# Fitting a nanobody to thermostable carboxypeptidase 1

A histidine on one helix of the target, thermostable carboxypeptidase 1 from Gammaproteobacteria, meets two of the starting nanobody's binding loops, CDR1 and CDR2. Every structure and outcome here is computed, and none is measured.

Target: MSNKSHYQQLTRTFQRLSRFSHLSAIASWDMFTMMPPGGSTARGEALAELNVLEHQLLTDPKVAQWIAAAGQEDLNDVEQANLREMARRHHQAALLPESLVEAKSLAGSRCEHAWRSQRPANDWQGFAQNLKEVVKYSREEAKLRAEAKGCSPYDALLDIFEPDMTSAQLDVLFADVKTWLPDLLNRAVSKQSHQPLIAPVGPFPTALQRELGLETMSQLGFDFNVGRLDISAHPFCGGVPEDVRITTRYDENELLSALFGVIHETGARPL

Starting nanobody: DVQLQASGGGSVQAGGSLRLSCVASQNLNSFYIMGWYRQVPGSQRERVALIHMESTAYAGSVEGRFTISRDNAKNSIYLQMNNLKPEDSAVYYCRAYGYRDYWGQGTQVTVSS

Predicted starting complex, target first:
């Protein structure tokens, strides 16, 4: 009977990583939904520290040793697949220095938090300054990965973050997926509903839109014992399968935008 | 597609040495686990040596005698086999594990007593 002691050490380490990633996901969700504005510096530093801790655990030299040794252990097919994924995650993490992981996390938190006040104030210069820092570290990461892999097609993505690009150009590029994806969904919806809909007349109080969203989620089978609906500046589905965080944005003059957002995020959530 | 080309097999007397080479068609950083396996006809393929990044592991029967190494500049992994024994006679295969599981063609090692 073989002892799977190295595989068991890996499993223990990756379980810890999974649990820290859960906390990171919830802290990020809170940063986008509930966090008071004055908490942003402390939250950004806490998230950066947690990201560094996860990177340190994943890149501990013992992990590489355990991966090699576990490959000699008598593992079943599922355990072998898990070992392959652990090796992939360790390899990808080992390409990056810890200082880059920290710097990128801090730059991202500063950029995201400041954008919440900069967007309504049309402060494009303030946004561009924060974005330049994010682009700097993202370019350093991409350079390290490209050098390690010998990959060249990814260089086109690096050119998106040239220092002289405007924030409007970056908004267009980042929205690229959102532009073609709604067109695909609209064609599917139009095929289903050729009959005209009666257009409701506003204003539509946000409390009632929330109630309609919650009812729609319930009708779609959403389990509120493991998930919730909240407001954010950027609708998203976050959290983990046992702690699902769906967010939306309401406009009292538009009923269907928030409702279709909730339907979309409920249907896209992982199980 | 990824190709692995194994070479360096041959005949040698017991106590001798051989060095196997495996050249990949792409950068070794595309692979997460690499190694050498061997098979005697009628038997199951046996794990001989593995390398992940700089960490190595060996089957107990070859530990201390065999050394796996990598040379990223040449897209190659090696198996240095010292103090060879007749029971080391087998077809040796290299394996690289990345996006998919890739195997080289075998190279025969024959150790005479």
């Amino acid at each position: 009977m073989s002892n799977k002691s190295h595989y068991q050490q890996l499993t223990r380490t990756f379980q810890r990583l999974s649990r820290f990633s859960h906390l990171s996901a919830i802290a990020s969700w809170d940063m986008f939904t509930m966090m008071p504005p004055g908490g942003s510096t402390a939250r950004g530093e806490a998230l950066a520290e947690l990201n560094v801790l996860e990177h340190q655990l994943l890149t501990d030299p013992k992990v590489a040793q355990w991966i090699a040794a576990a490959g000699q252990e008598d593992l079943n097919d599922v355990e072998q697949a898990n070992l392959r994924e652990m090796a992939r995650r360790h390899h990808q993490a080992a390409l990056l220095p810890e200082s880059l992981v920290e710097a990128k996390s801090l730059a991202g938190s500063r950029c995201e938090h400041a954008w919440r006040s900069q967007r309504p104030a049309n402060d494009w210069q303030g946004f561009a300054q924060n974005l330049k820092e994010v682009v700097k570290y993202s370019r350093e990461e991409a350079k390290l990965r490209a050098e390690a892999k010998g990959c060249s097609p990814y260089d086109a993505l690096l050119d998106i973050f040239e220092p002289d690009m405007t924030s409007a150009q970056l908004d267009v590029l980042f929205a690229d997926v959102k532009t073609w994806l709604p067109d695909l969904l609209n064609r599917a919806v139009s095929k289903q509903s050729h009959q005209p809909l009666i257009a409701p007349v506003g204003p539509f109080p946000t409390a009632l839109q929330r109630e309609l969203g919650l009812e729609t989620m319930s009708q779609l089978g959403f389990d509120f014992n493991v998930g919730r609906l909240d407001i954010s500046a950027h609708p998203f589905c976050g959290g983990v399968p046992e702690d699902v965080r769906i967010t939306t944005r309401y406009d009292e003059n538009e009923l269907l935008s928030a409702l279709f957002g909730v339907i979309h995020e409920t249907g896209a959530r992982p199980l | 597609d990824v190709q692995l080309q194994a070479s360096g097999g041959g005949s040698v007397q017991a106590g001798g040495s051989l060095r196997l080479s495996c050249v990949a068609s792409q950068n070794l950083n595309s692979f997460y686990i690499m190694g050498w396996y061997r098979q005697v006809p009628g038997s199951q393929r046996e794990r001989v040596a593995l390398i992940h990044m700089e960490s190595t592991a060996y089957a107990g029967s070859v530990e201390g005698r065999f050394t796996i190494s990598r040379d990223n500049a040449k897209n190659s992994i090696y198996l240095q086999m010292n103090n060879l024994k007749p029971e080391d006679s087998a077809v040796y295969y290299c394996r690289a594990y990345g996006y998919r599981d890739y195997w080289g063609q075998g190279t025969q090692v024959t150790v005479s007593s």

Numbering runs sequentially along each chain, without an antibody scheme, making that histidine the target's His91. Swaps always change the binder, and each trial modifies the incumbent, the best design so far.

## Trial 1

Problem. Phenylalanine goes in place of Tyr32, arginine of Leu50, glutamate of Ala57 and threonine of Tyr97. The old residues touch, respectively, the target's Ala87, Arg88 and His91; Gly71 and Gln72; Ala68; and Arg84. True or false: predicted binding changes very little.

Solution. False; it deteriorates sharply. No reliable pose emerges. Two new charges at close contacts may be costly, but no swap is isolated.

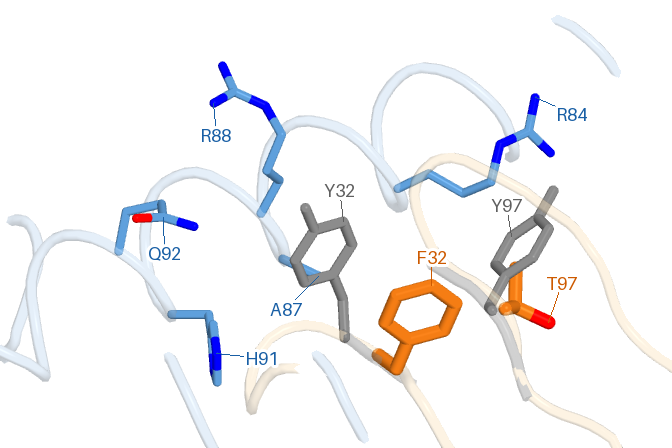
Phe32 and Thr97, overlaid on the earlier pose near target Arg84, Arg88 and His91, with old side chains gray, new ones orange and target residues blue. Each close-up shows one of several predicted models, with close polar atoms joined by dashes; the text goes by what most predictions agree on, which may be fewer bonds.

## Trial 2

Problem. Threonine replaces Asn29, which hydrogen-bonds to the target's His91 and Ala148, and leucine replaces Ile33, nestled against target Ile67, Leu83 and Ala87. Tyrosine replaces Ala57, beside target Ala68, and asparagine replaces Tyr58, which grazes target Gln72. Does this leave predicted binding intact?

Solution. No, it impairs it severely, and the placement is uncertain. Tyrosine may be too bulky at 57, though any swap could contribute.

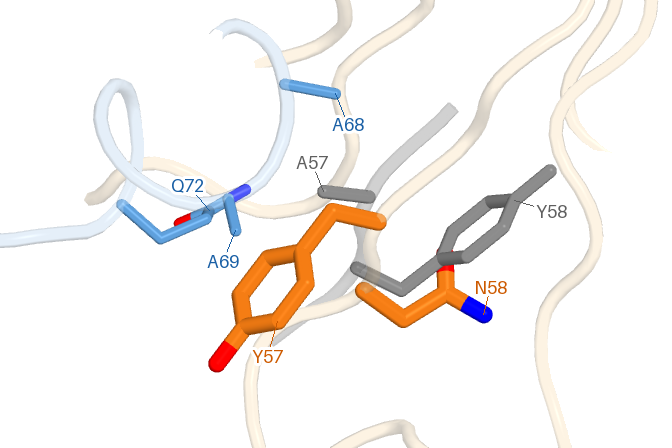
Tyr57 and Asn58 near target Ala68, Ala69 and Gln72.

## Trial 3

Problem. Judge the variant with glutamate in place of Met53, a CDR2 residue resting on the target's His91: does predicted binding drop?

Solution. Yes, steeply. Glu53 hydrogen-bonds to His91, but the pose shifts. In this setting, the bond apparently fails to repay the rearrangement.

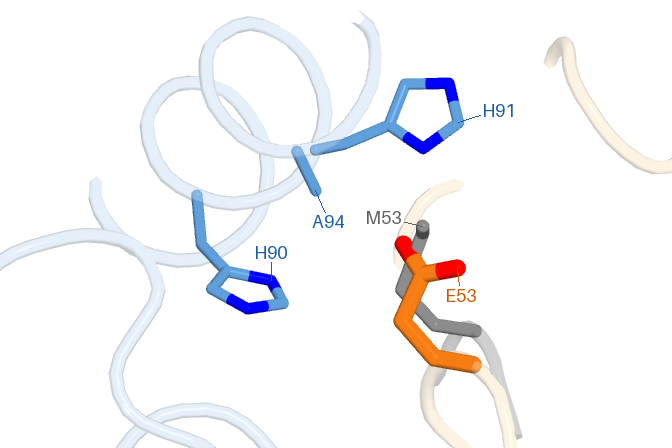
Glu53 beside target His90, His91 and Ala94.

## Trial 4

Problem. Asparagine goes in place of Tyr99, a CDR3 residue with no steady hold on the target. Does the variant retain less predicted affinity than the incumbent?

Solution. No, it holds more and becomes the incumbent. Asn99 makes no steady contact either, so the contacts do not explain the gain.

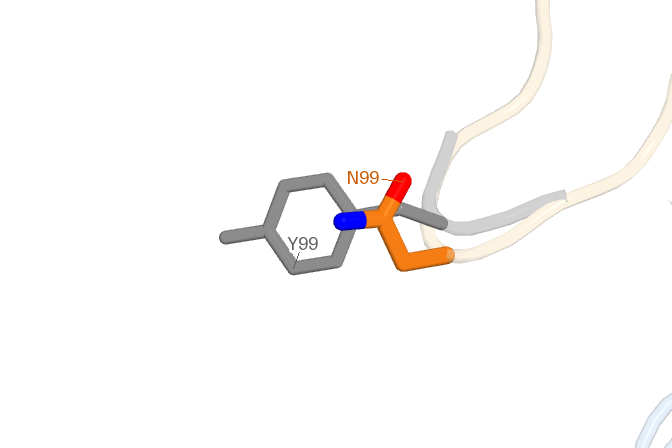
Asn99 in place of tyrosine, with no target residue close enough to draw.

## Trial 5

Problem. Isoleucine replaces Phe31, which brushes the target's His91, and valine replaces Ile33, against target Ile67, Leu83 and Ala87. Glycine replaces Met53, now on target Ala94, and aspartate replaces Ser55, on target Ala64. Is this likely to strengthen binding?

Solution. No, it is predicted to weaken it greatly, with no dependable pose. Smaller side chains at 33 and 53 may give up nonpolar contact.

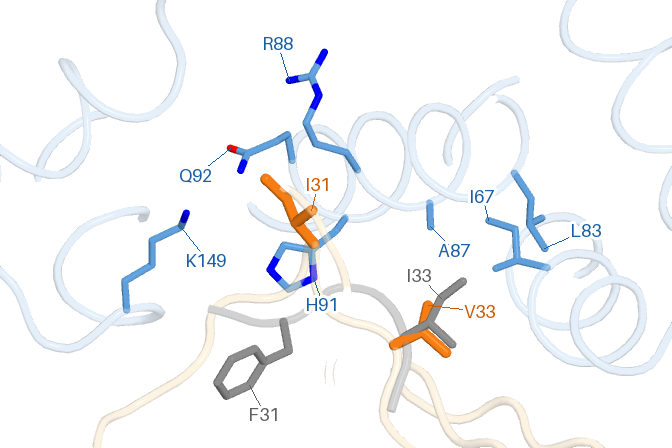
Val33 and Ile31, overlaid on the earlier pose near target Ile67, Leu83, Ala87 and His91.

## Trial 6

Problem. Valine replaces Phe31, at the edge of the target's His91. Threonine replaces Tyr58 and serine replaces Ala59, both skimming target Gln72, while phenylalanine replaces Tyr97, on target Arg84. True or false: predicted binding changes very little.

Solution. False; it deteriorates badly, and the complex cannot be placed reliably. Lightly touching residues may help shape the loops, but the cause is unresolved.

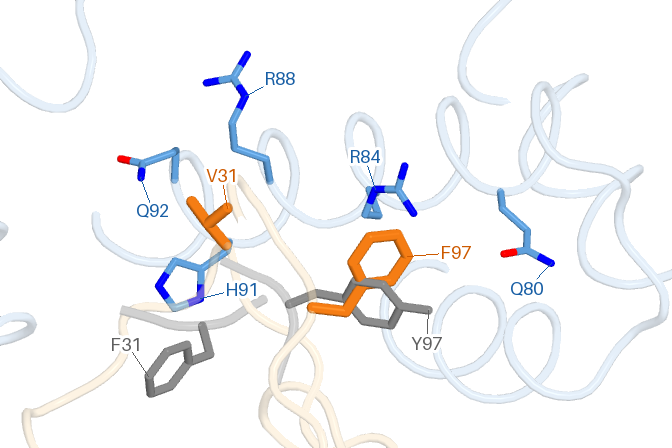
Phe97 and Val31, overlaid on the earlier pose near target Arg84, Arg88 and His91.

## Trial 7

Problem. Glycine goes in place of Asn29, which lies against the target's His91 and Ala148 and hydrogen-bonds to both. Does this leave predicted binding intact?

Solution. No, it impairs it heavily, leaving no trustworthy pose. With these neighbors, losing the side chain may leave CDR1 too flexible.

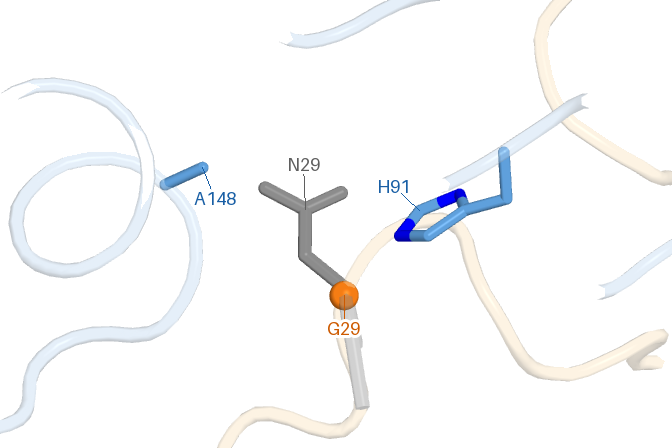
Gly29, overlaid on the earlier pose beside target His91 and Ala148.

## Trial 8

Problem. Judge the variant with asparagine in place of Ser30, which has no lasting target contact: does predicted binding drop?

Solution. No, it holds about steady, and the incumbent stays. Asn30 hydrogen-bonds to the backbone of the target's Lys149, while binder Asn29 stops resting against target His91. Gain and loss may cancel.

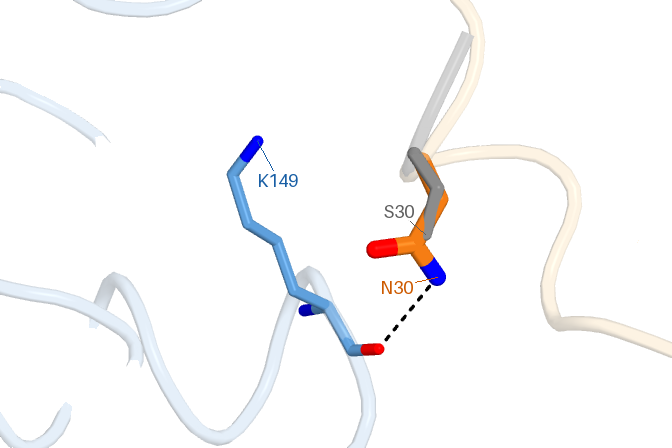
Asn30 beside target Lys149.

## Trial 9

Problem. Leucine replaces Asn27, on the target's Lys149, and glycine replaces Asn29, bonded to target His91 and Ala148. Alanine replaces His52, which touches target Ala64, Ile67 and Ala87 and hydrogen-bonds to His90. Glycine also replaces Ala59, which grazes target Gln72. Does the variant retain less predicted affinity?

Solution. Yes, far less, and its position is uncertain. Removing the well-connected His52 looks costly, but Gly29 alone already does comparable harm on this incumbent.

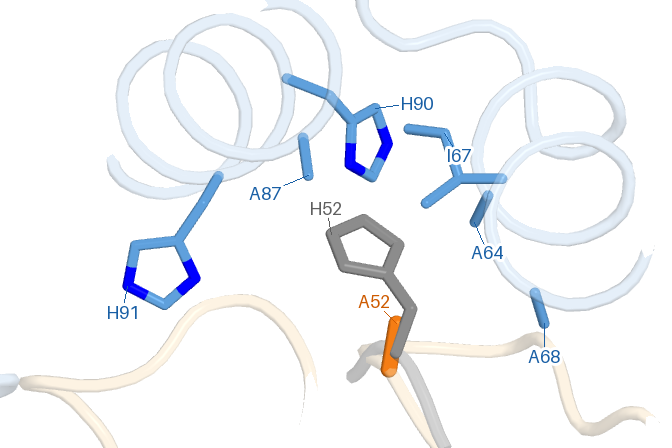
Ala52, overlaid on the earlier pose among target Ala64, Ile67, Ala87 and His90.

## Trial 10

Problem. Glutamine replaces Asn29, bonded to the target's His91 and Ala148, and phenylalanine replaces Leu50, on target Gly71 and Gln72. Tyrosine replaces Ser55, on target Ala64, and serine replaces Thr56, which brushes target Ala68. Is this likely to strengthen binding?

Solution. No, the prediction is much weaker. Tyr55 adds contact with Gln65 and Ser56 still brushes Ala68, but Phe50 loses Gln72 and Gln29 only grazes its partners. Binder Asn27 also leaves target Lys149, so a loosened CDR1 plausibly contributes.

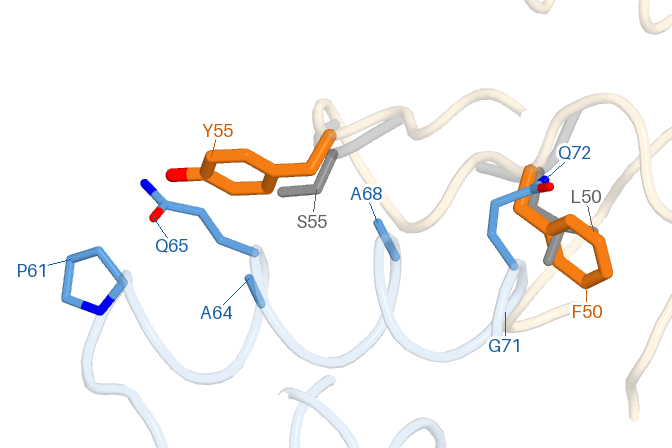
Tyr55 and Phe50 along target Ala64, Gln65, Gly71 and Gln72.

## Trial 11

Problem. Aspartate goes in place of Asn27, which leans on the target's Lys149. True or false: predicted binding changes very little.

Solution. False; it deteriorates. Despite its opposite charge, Asp27 loses Lys149 and only skims target Ala148. Binder Tyr97 gains a hydrogen bond to target Arg84, but binder Asn29 no longer lies against target His91. The lost CDR1 contacts probably outweigh the gain.

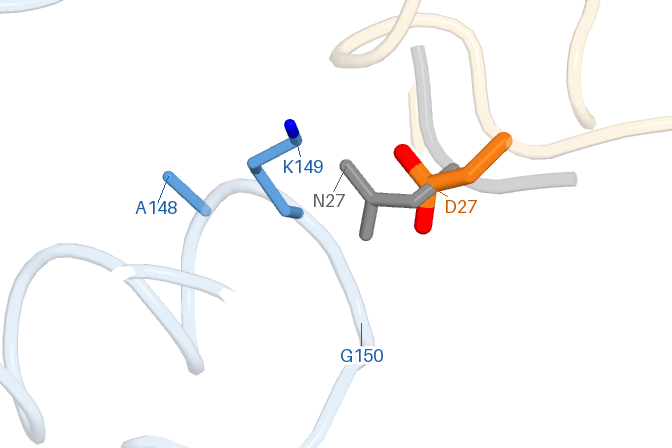
Asp27 near target Ala148, Lys149 and Gly150.

## Trial 12

Problem. Glycine replaces Asn29, bonded to the target's His91 and Ala148, and asparagine replaces Ser30, which lacks a steady partner. Glutamate replaces Met53, on target Ala94, and leucine replaces Tyr97, on target Arg84. Does this leave predicted binding intact?

Solution. Yes, and it improves it, so all four swaps join the incumbent. Gly29 bonds to His91 and Ala148 through its backbone, and Asn30 rests on target Lys149 and bonds to its backbone. Glu53 touches target His90 and hydrogen-bonds to His91. Leu97 keeps Arg84, which gains bonds from the backbones of binder Gly98 and Asn99.

Gly29 and Glu53 each did great harm alone, and Asn30 was neutral, so context matters. Perhaps Asn30 steadies the glycine-bearing loop while the smaller Leu97 lets CDR3 approach, but no single swap earns the credit.

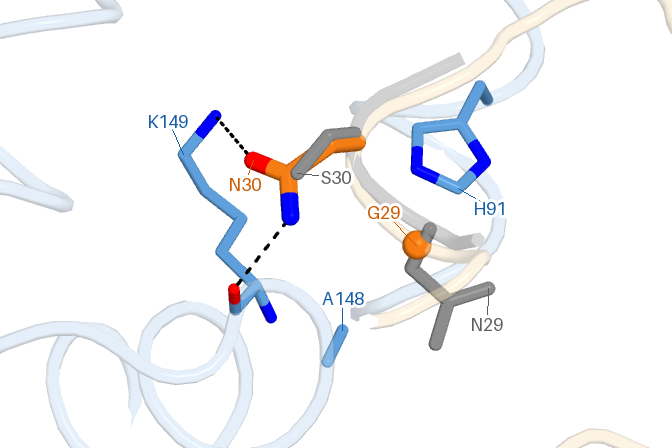
Gly29 and Asn30 beside target His91, Ala148 and Lys149.

## Trial 13

Problem. Tyrosine replaces Asn30, bonded to the target's Lys149, and isoleucine replaces Leu50, on target Gly71 and Gln72. Proline replaces Ser55, which touches target Ala64 and bonds to the Gln65 backbone. Serine replaces Ala57, which touches target Ala68 and bonds through its backbone to Gln72. Judge the variant: does predicted binding drop?

Solution. Yes, it drops sharply, with no reliable pose. Lost hydrogen bonds at 30 and 55 are possible causes.

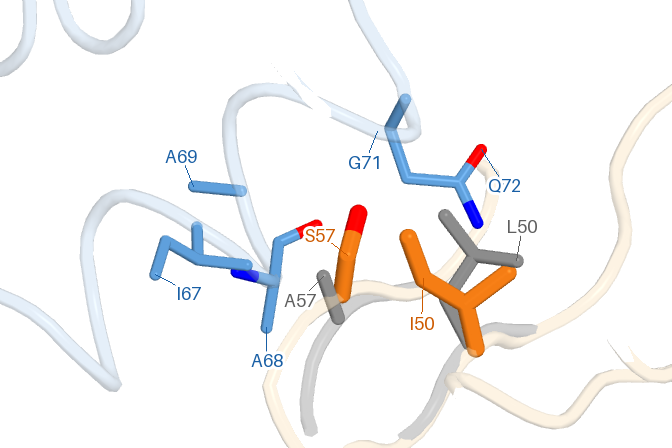
Ile50 and Ser57, overlaid on the earlier pose near target Ala68, Gly71 and Gln72.

## Trial 14

Problem. Tyrosine replaces Phe31, grazing the target's His91, and aspartate replaces Tyr32, on target Ala87, Arg88 and His91. Arginine replaces Ser55, at target Ala64 and Gln65, and lysine replaces Ala57, at target Ala68 and Gln72. Does the variant retain less predicted affinity?

Solution. Yes, far less, and its placement is unresolved. Long, charged side chains may crowd the target's alanines, and aspartate offers no ring for packing.

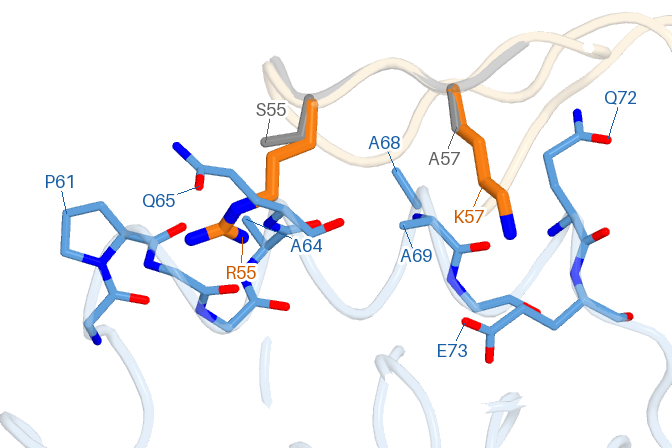
Arg55 and Lys57, overlaid on the earlier pose along target Ala64, Gln65, Ala68 and Gln72.

## What this target wants

The best design comes from trial 12 and carries Gly29, Asn30, Glu53, Leu97 and Asn99. Its predicted binding far exceeds that of the start, and its interface is modelled with confidence.

Final nanobody: DVQLQASGGGSVQAGGSLRLSCVASQNLGNFYIMGWYRQVPGSQRERVALIHEESTAYAGSVEGRFTISRDNAKNSIYLQMNNLKPEDSAVYYCRALGNRDYWGQGTQVTVSS

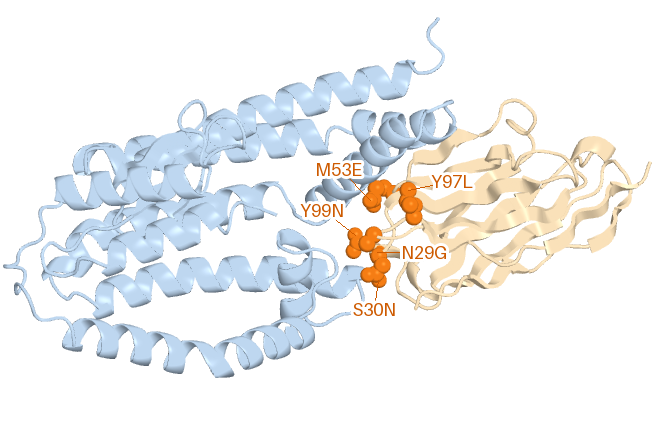
The final complex, with the target pale blue, the binder pale orange and changed side chains as orange spheres.

The predictions favor keeping a core of binder Tyr32, Ile33 and His52: a ring against the target's Arg88 and His91, a branched hydrocarbon against Ile67 and Leu83, and a hydrogen-bonding ring at His90. Binder Arg47 and Leu50 meet target Gln72, while small Ser55 and Ala57 fit against target Ala64 and Ala68. None of these is varied alone, so their individual importance is inferred.

Around that core, the predictions favor neutral asparagines at binder positions 27 and 30 beside the target's Lys149, and asparagine over tyrosine at 99. They favor Gly29 and Glu53, both bonded to target His91, only as a set with Asn30 and Leu97, the latter on target Arg84. They argue against aspartate at 27, against introducing Gly29 or Glu53 alone and, more tentatively, against bulky or charged side chains at 55 and 57.